Client: The target is the MmcQ/YjbR family DNA-binding protein from Phenylobacterium.

Target sequence: MVTPDNLRHLALLLPETQEGDDHGKPAFLVGKKIFCTLSEEAAVVRLAAEDQHNLLEDGVIEAIPGYWGRKGWTRVHLPAADEARVKTLPRLAWDGVAPKRIPRP

Starting antibody Fv: VH: EVQLVQSGAEVKKPGSSVKVSCKASGYTFTDYYMHWVRQAPGQGLEWIGEIDPEDGETKYNQKFKDRATLTVDKSTSTAYMELSSLRSEDTAVYYCARQGKYSPLPLPFVWGQGTLVTVSS VL: DIQMTQSPSSVSASVGDRVTITCKASQSVLNFLAWYQQKPGKSPKLLIYKAYDSESGVPSRFSDSGSGTDFTLTISSLQPEDFATYFCQQNYSDPFTFGGGTKVEIK

Co-folded model of the target and the binder:
Amino acid sequence: MVTPDNLRHLALLLPETQEGDDHGKPAFLVGKKIFCTLSEEAAVVRLAAEDQHNLLEDGVIEAIPGYWGRKGWTRVHLPAADEARVKTLPRLAWDGVAPKRIPRP
Amino acid sequence: EVQLVQSGAEVKKPGSSVKVSCKASGYTFTDYYMHWVRQAPGQGLEWIGEIDPEDGETKYNQKFKDRATLTVDKSTSTAYMELSSLRSEDTAVYYCARQGKYSPLPLPFVWGQGTLVTVSS
Amino acid sequence: DIQMTQSPSSVSASVGDRVTITCKASQSVLNFLAWYQQKPGKSPKLLIYKAYDSESGVPSRFSDSGSGTDFTLTISSLQPEDFATYFCQQNYSDPFTFGGGTKVEIK
């Protein structure tokens, strides 16, 4: 099981990523754009449409209901999610919002 | 200071078109969705559609899809809404409104001042 | 499209009165419902948004309740600056739709 702390560390390894706060939840930003937030049992990441579609798994990785899910916001239930899959999510989300000037690792 | 400044009031004849502008300042234009909403006299607010200024992607309320066109000019940080085949029931105040796109929670609209469009013979 | 039915359409009230405004959605919008305040000649301003669990700088006399389809905005003690029109909006599904508005007038 991936913990919120595991994801926090993975997110902070991404170039120019800073930790902030989004309404009481740890948030991770590049260029002042949130790509990931964390809570005790969940992560929310903003994914490109293709990545979101390919990663959906009922009860585990689900688009946020309605409009925001269609914009790429995706909720991950950390206790149920496959560890290897979850660990890729911060990079996928970061890649979608990071300025192009930043070299991709 | 964030500002959305819209073009001035217009009077149009039925069957014509109108193009309303919305100039943004005080923020990074491409980091926010731009929405258009209208308010007819004595009626509530009605969503027309949205545009992503970064790539020009649009979504429309089905009611307006055949008549409304949303565009942006990134070099001037200006959004445009064009409405064609005008009718008297299109008389309304038209608002632009920005919305943040990099938060997992829906962010509130920040509104322009509105543009009155009057359609009469 | 999700219809938002707002009531009453108007209310006459005095400073210090409690005012309650209701908004019904034709289908569930979960908690993605916003309340706006609009003063004459001005654009709407966000007042309360159900999806947020945070302070917005809104005076404590404004509160909201409900979820799913039935929502209520309450002004516990009306102030002179609260005479305005109030709208609900669902942000759950496009097209985003608004209630018809409630005009709060001086009695």
């Amino acid at each position: 099981m991936v913990t919120p702390d595991n994801l926090r560390h993975l997110a902070l390894l991404l170039p120019e990523t800073q930790e902030g706060d989004d309404h009481g939840k740890p948030a991770f930003l590049v260029g002042k754009k949130i790509f990931c937030t964390l809570s005790e049992e969940a992560a929310v990441v903003r994914l490109a449409a293709e990545d979101q579609h390919n990663l959906l798994e009922d009860g585990v990785i689900e688009a946020i209901p309605g409009y925001w899910g269609r914009k790429g916001w995706t909720r991950v239930h950390l206790p149920a999610a496959d560890e290897a899959r979850v660990k890729t999510l911060p990079r996928l989300a970061w890649d979608g919002v990071a300025p192009k000037r930043i070299p991709r690792p | 200071e964030v500002q959305l400044v819209q073009s001035g009031a217009e009077v149009k004849k039925p069957g014509s078109s109108v193009k309303v502008s919305c100039k943004a300042s005080g923020y990074t234009f491409t980091d926010y969705y731009m929405h258009w909403v209208r308010q007819a006299p004595g009626q509530g607010l009605e969503w027309i559609g949205e545009i992503d200024p970064e790539d020009g992607e649009t979504k429309y309320n089905q009611k307006f899809k055949d008549r409304a066109t949303l565009t942006v000019d990134k070099s001037t940080s200006t959004a445009y809404m064009e409405l064609s085949s005008l009718r008297s029931e299109d008389t309304a105040v038209y608002y632009c409104a920005r919305q943040g796109k990099y938060s997992p929670l829906p962010l509130p609209f920040v509104w322009g001042q509105g543009t009155l469009v009057t359609v009469s013979s | 499209d999700i219809q938002m039915t707002q009531s009453p359409s108007s209310v006459s009230a005095s400073v210090g009165d409690r005012v309650t405004i209701t908004c019904k959605a034709s289908q569930s919008v979960l908690n993605f419902l916003a309340w706006y305040q609009q003063k004459p000649g001005k654009s709407p301003k966000l007042l309360i948004y159900k999806a947020y669990d945070s302070e917005s700088g809104v005076p404590s006399r404004f509160s909201d309740s409900g979820s799913g389809t039935d929502f209520t905005l309450t002004i516990s003690s009306l102030q002179p600056e609260d005479f305005a029109t109030y709208f609900c909006q669902q942000n759950y599904s496009d097209p985003f739709t608004f209630g018809g508005g409630t005009k709060v007038e001086i009695k």

Consultant: Every structure here is a model, and every effect on binding is predicted from those models rather than measured.

Client: Numbering sequentially along each chain, heavy (HC) and light (LC), what does HC Pro106Ser do?

Consultant: It underperforms badly in silico. The proline, in CDR-H3, rests against target Trp68, and with serine the antibody has no reliable placement. Ring contact, loop stiffness or both may matter.

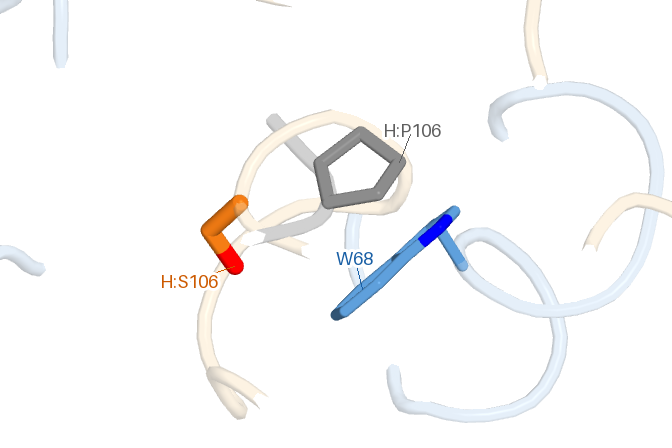
HC Pro106Ser overlaid on the parent's pose beside target Trp68, with the old side chain gray, the new one orange and the target blue. The close-ups each come from a single predicted structure, whose polar contacts are dashed; the discussion ignores those that don't recur across predictions.

Client: What about HC Lys101Val?

Consultant: It is expected to reduce affinity sharply. This CDR-H3 lysine only grazes target Arg46 and Trp73, yet valine leaves the binding mode uncertain. Such light contacts don't explain the loss.

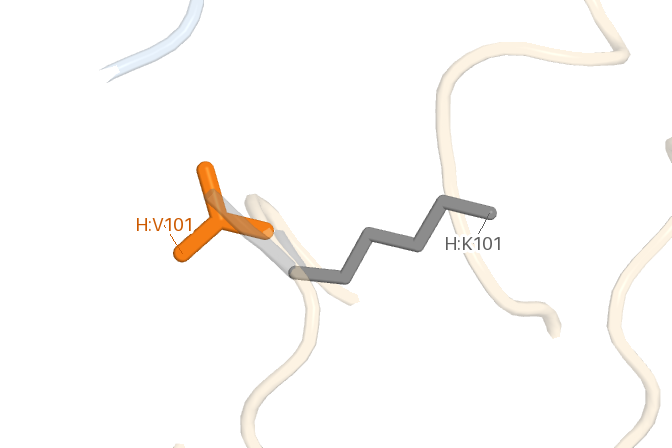
HC Lys101Val overlaid on the parent's pose, with no target residue near enough to draw.

Client: And HC Glu50Met + LC Ser54Gln?

Consultant: The modelled interaction gets weaker. HC Glu50, in CDR-H2, hydrogen-bonds to target Tyr67 and forms a salt bridge with target Lys71. Methionine still touches that tyrosine but makes neither bond. The antibody shifts, HC Glu57 takes over the lysine, and HC Asp31 loses its bridge to target Lys33. LC position 54 has no lasting contact either way, so the HC change is the likelier cause.

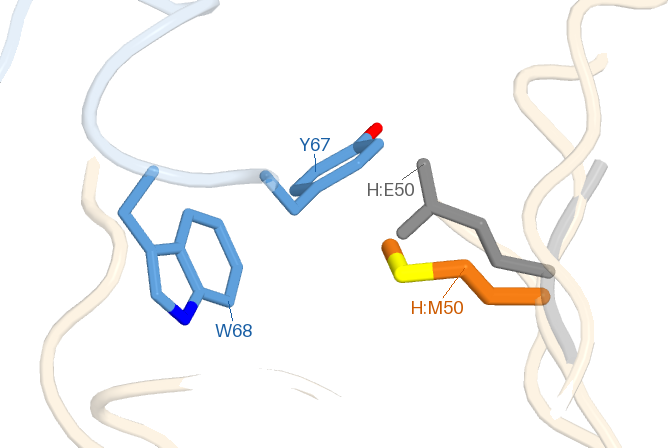
HC Glu50Met near target Tyr67 and Trp68, with the parent overlaid on the new pose.

Client: How does HC Tyr33Trp fare?

Consultant: It underperforms by a wide margin in silico. The CDR-H1 tyrosine lies against target Lys71, while the variant finds no convincing fit. The larger ring may be too bulky here.

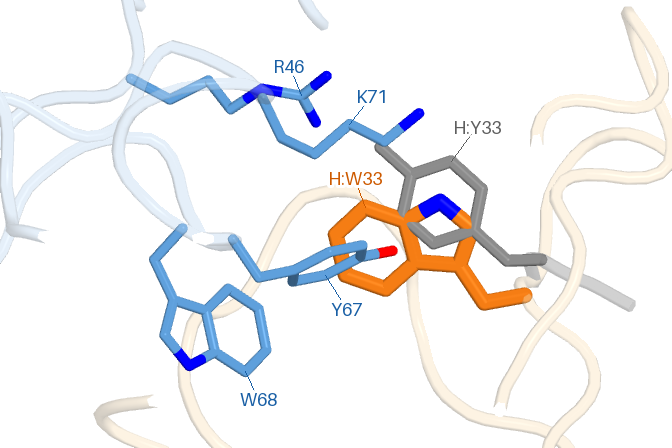
HC Tyr33Trp with target Arg46, Tyr67, Trp68 and Lys71.

Client: What happens with HC Gly100Tyr?

Consultant: It outperforms the parent sequence in silico. The CDR-H3 glycine hardly reaches target Trp68, whereas tyrosine hydrogen-bonds to the backbone of target Lys32. HC Ser103 gains a backbone hydrogen bond to target Trp68, though HC Tyr102 loses its own to target Ile34. A side chain here probably engages surface that glycine leaves unused. This becomes the parent sequence.

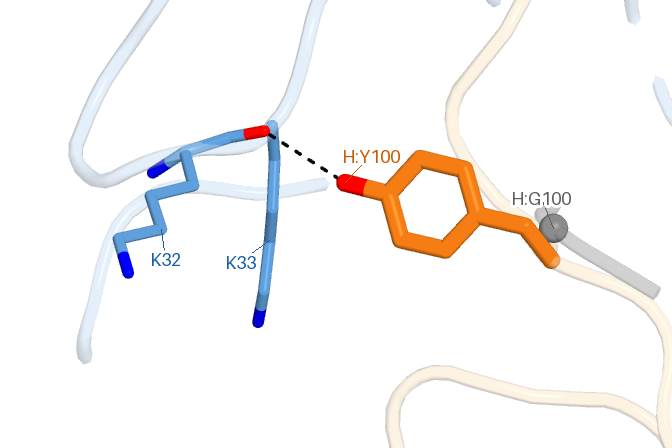
HC Gly100Tyr with target Lys32 and Lys33.

Client: From there, what does HC His35Trp + HC Tyr100Asp give?

Consultant: A much weaker modelled interaction. HC His35, in CDR-H1, brushes target Tyr67, and HC Tyr100 bonds to target Lys32, but neither replacement holds a contact. Even with target lysines nearby, aspartate forms no salt bridge. HC Tyr33 and HC Gln99 also come away from target Trp68. This step can't separate the two changes.

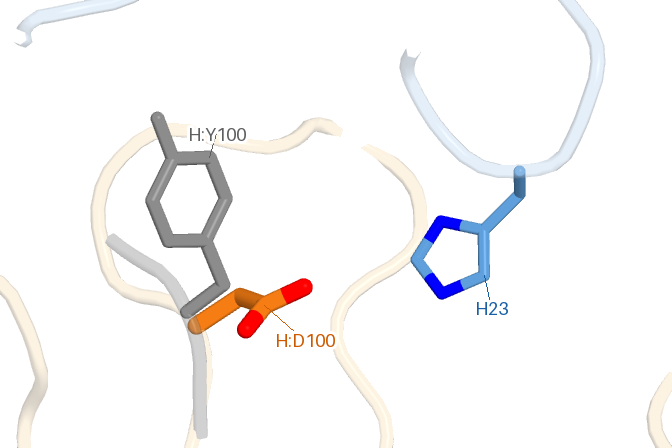
HC Tyr100Asp and target His23, with the parent overlaid on the new pose.

Client: What of HC Tyr102Pro + HC Pro104Met?

Consultant: Expected affinity falls steeply. In CDR-H3, the tyrosine sits against target Lys33, Arg46 and Val97, and the proline against target Thr37, Val44 and Trp73. The variant can't be placed with confidence. Moving a proline could reshape the loop, but either change might be responsible.

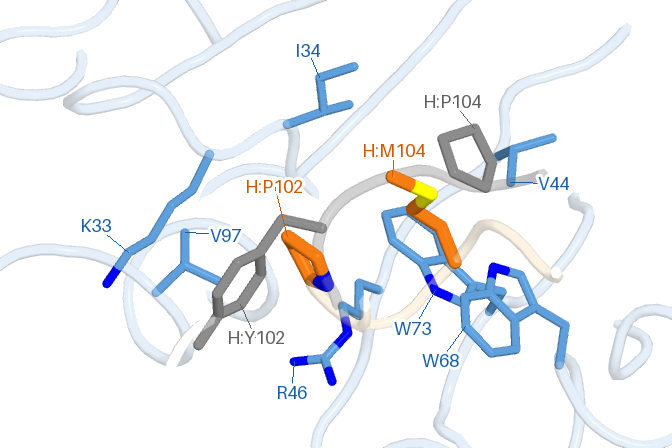
HC Tyr102Pro + HC Pro104Met overlaid on the parent's pose, among target residues including Lys33, Arg46, Trp73 and Val97.

Client: And HC Pro106Met?

Consultant: That underperforms in silico. Methionine keeps the contact with target Trp68, but HC Ser103 loses its backbone bond to that residue. Hydrophobic contact alone seems insufficient, and proline may help by shaping the loop.

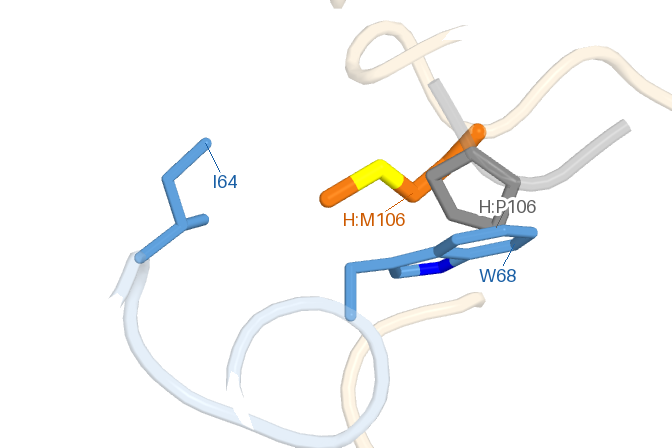
HC Pro106Met with target Ile64 and Trp68.

Client: How about HC Tyr102Asp + LC Phe96Trp?

Consultant: The pair is expected to reduce affinity greatly, and no dependable complex emerges. Aspartate removes the ring that meets target Lys33, Arg46 and Val97, while tryptophan enlarges a CDR-L3 residue touching target Tyr67. Lost packing and crowding are both plausible.

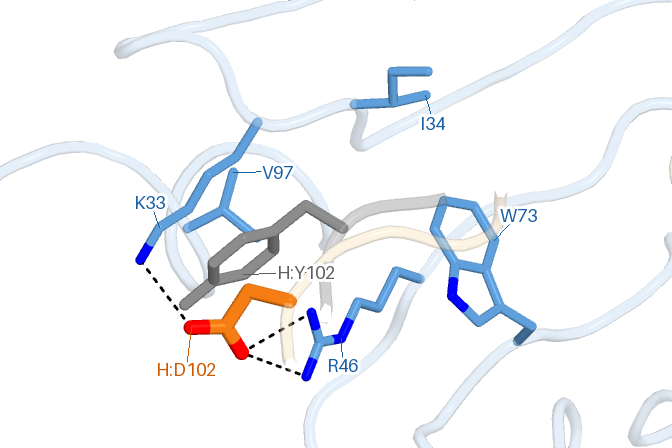
HC Tyr102Asp with target Lys33, Ile34, Arg46, Trp73 and Val97.

Client: What does HC Tyr100Phe + LC Phe96Leu do?

Consultant: The modelled interaction gets much stronger. Lacking the hydroxyl, HC Phe100 gives up the hydrogen bond and lies against target Lys32 and Lys33, whose long hydrocarbon stems can suit a nonpolar ring. HC Tyr102 regains its backbone bond to target Ile34. LC Leu96 still touches target Tyr67, although LC Leu30 leaves target Pro65. Both changes enter the parent sequence, but this step alone can't divide the credit.

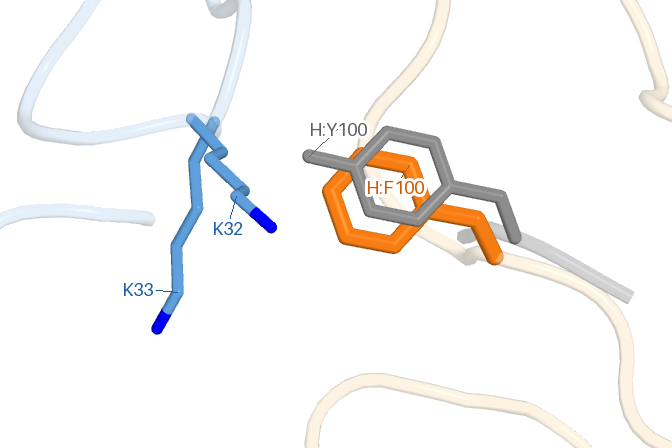
HC Tyr100Phe with target Lys32 and Lys33.

Client: What about reverting one, with LC Leu96Phe?

Consultant: It underperforms the new parent sequence in silico. Either side chain meets target Tyr67, but the contacts around target Trp68 change: LC Phe32 and LC Asn91 gain them, while HC Tyr33, Gln99 and Ser103 lose theirs. So leucine contributes, perhaps because its smaller size lets the HC settle against that tryptophan.

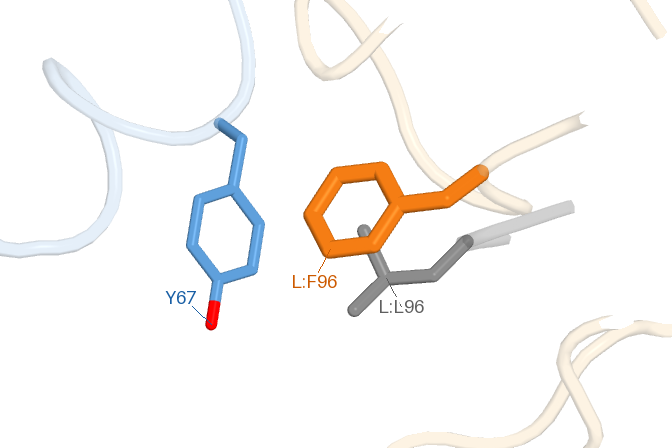
LC Leu96Phe with target Tyr67.

Client: And HC Asp31Gln?

Consultant: A large drop in affinity is expected. This CDR-H1 aspartate forms a salt bridge with target Lys33, and with neutral glutamine the antibody's position becomes uncertain. The charge probably matters.

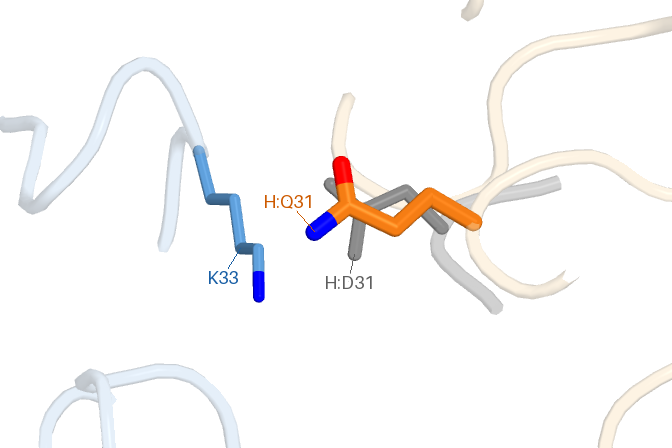
HC Asp31Gln with target Lys33.

Client: How does HC Phe100Tyr compare?

Consultant: It underperforms heavily in silico. The hydrogen bond to the target Lys32 backbone returns in place of the packing against target Lys32 and Lys33. Only a hydroxyl differs, which suggests that seating the ring is worth more here than that bond.

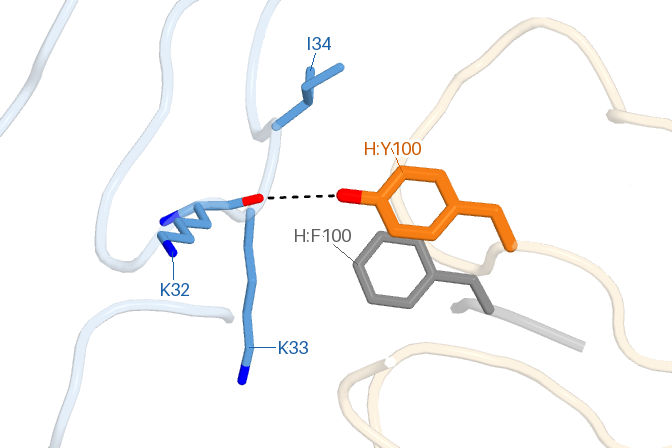
HC Phe100Tyr with target Lys32, Lys33 and Ile34.

Client: What comes of HC Phe100Tyr + HC Pro106Ser?

Consultant: The modelled interaction gets far weaker. Tyrosine again trades packing for the bond to target Lys32, and serine scarcely reaches target Trp68. The backbone bonds from HC Tyr102 to target Ile34 and HC Ser103 to target Trp68 both go. Since tyrosine alone is so costly, serine's share is unclear.

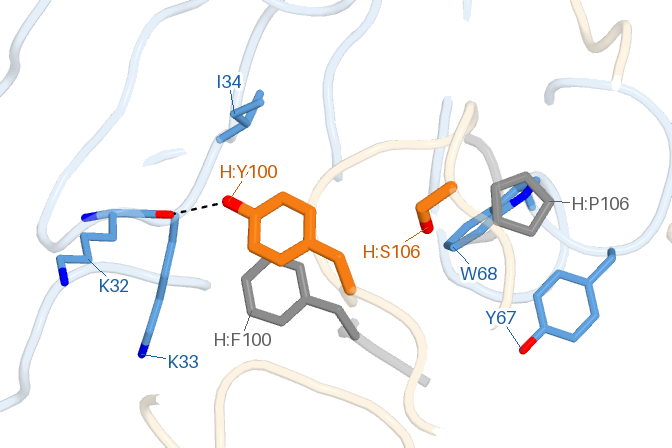
HC Phe100Tyr + HC Pro106Ser with target Lys32, Lys33, Ile34, Tyr67 and Trp68.

Client: And HC Pro106Ser alone on this parent sequence?

Consultant: It is expected to reduce affinity, though less severely than in the first step. Serine only skims target Trp68, and HC Tyr33, Gln99 and Ser103 lose their hold on it too. New contacts there from HC Leu105, LC Phe32 and LC Asn91 apparently don't compensate, so proline stays.

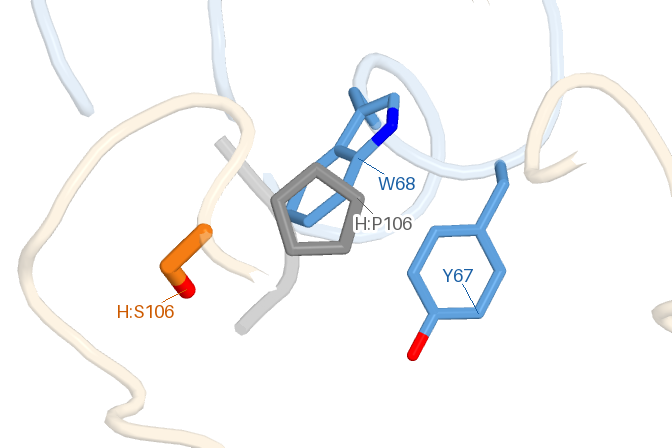
HC Pro106Ser with target Tyr67 and Trp68.

Client: Which design is best overall?

Consultant: The one carrying HC Gly100Phe + LC Phe96Leu, which far outperforms the starting antibody in silico and has a confidently predicted interface.

Final sequence: VH: EVQLVQSGAEVKKPGSSVKVSCKASGYTFTDYYMHWVRQAPGQGLEWIGEIDPEDGETKYNQKFKDRATLTVDKSTSTAYMELSSLRSEDTAVYYCARQFKYSPLPLPFVWGQGTLVTVSS VL: DIQMTQSPSSVSASVGDRVTITCKASQSVLNFLAWYQQKPGKSPKLLIYKAYDSESGVPSRFSDSGSGTDFTLTISSLQPEDFATYFCQQNYSDPLTFGGGTKVEIK

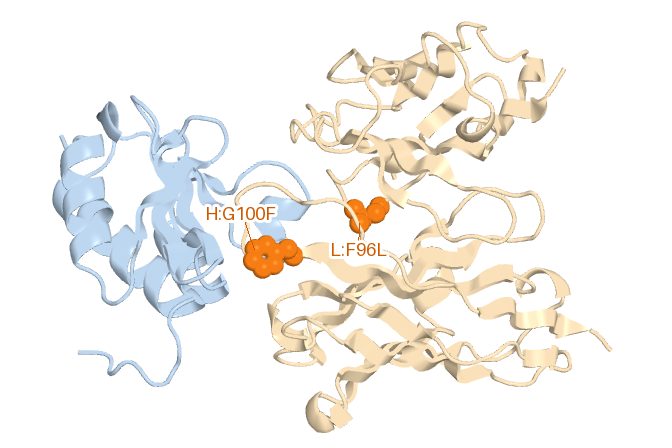
The final complex, with the target pale blue, the antibody pale orange, and HC Phe100 and LC Leu96 as orange spheres.

Client: So what does this target want from a binder?

Consultant: The predictions favor gripping two patches. Around target Lys32, Lys33 and Ile34, they favor a nonpolar ring at HC 100 and a negative charge at HC 31. HC Tyr102 and HC Pro104 add packing that extends to target Arg46 and Trp73, though neither is changed on its own.

Around target Tyr67, Trp68 and Lys71, they favor tyrosine at HC 33, proline at HC 106, leucine over phenylalanine at LC 96, and probably an acid at HC 50. LC Tyr92 bonds to the target Tyr67 backbone and LC Asp94 pairs with target Arg70, but both are untested.

The models argue against neutralizing the salt-bridging acids, adding bulk at HC 33 or LC 96, putting a hydroxyl on HC Phe100, or replacing HC Pro106. They also favor keeping HC Lys101, however little of the target it touches.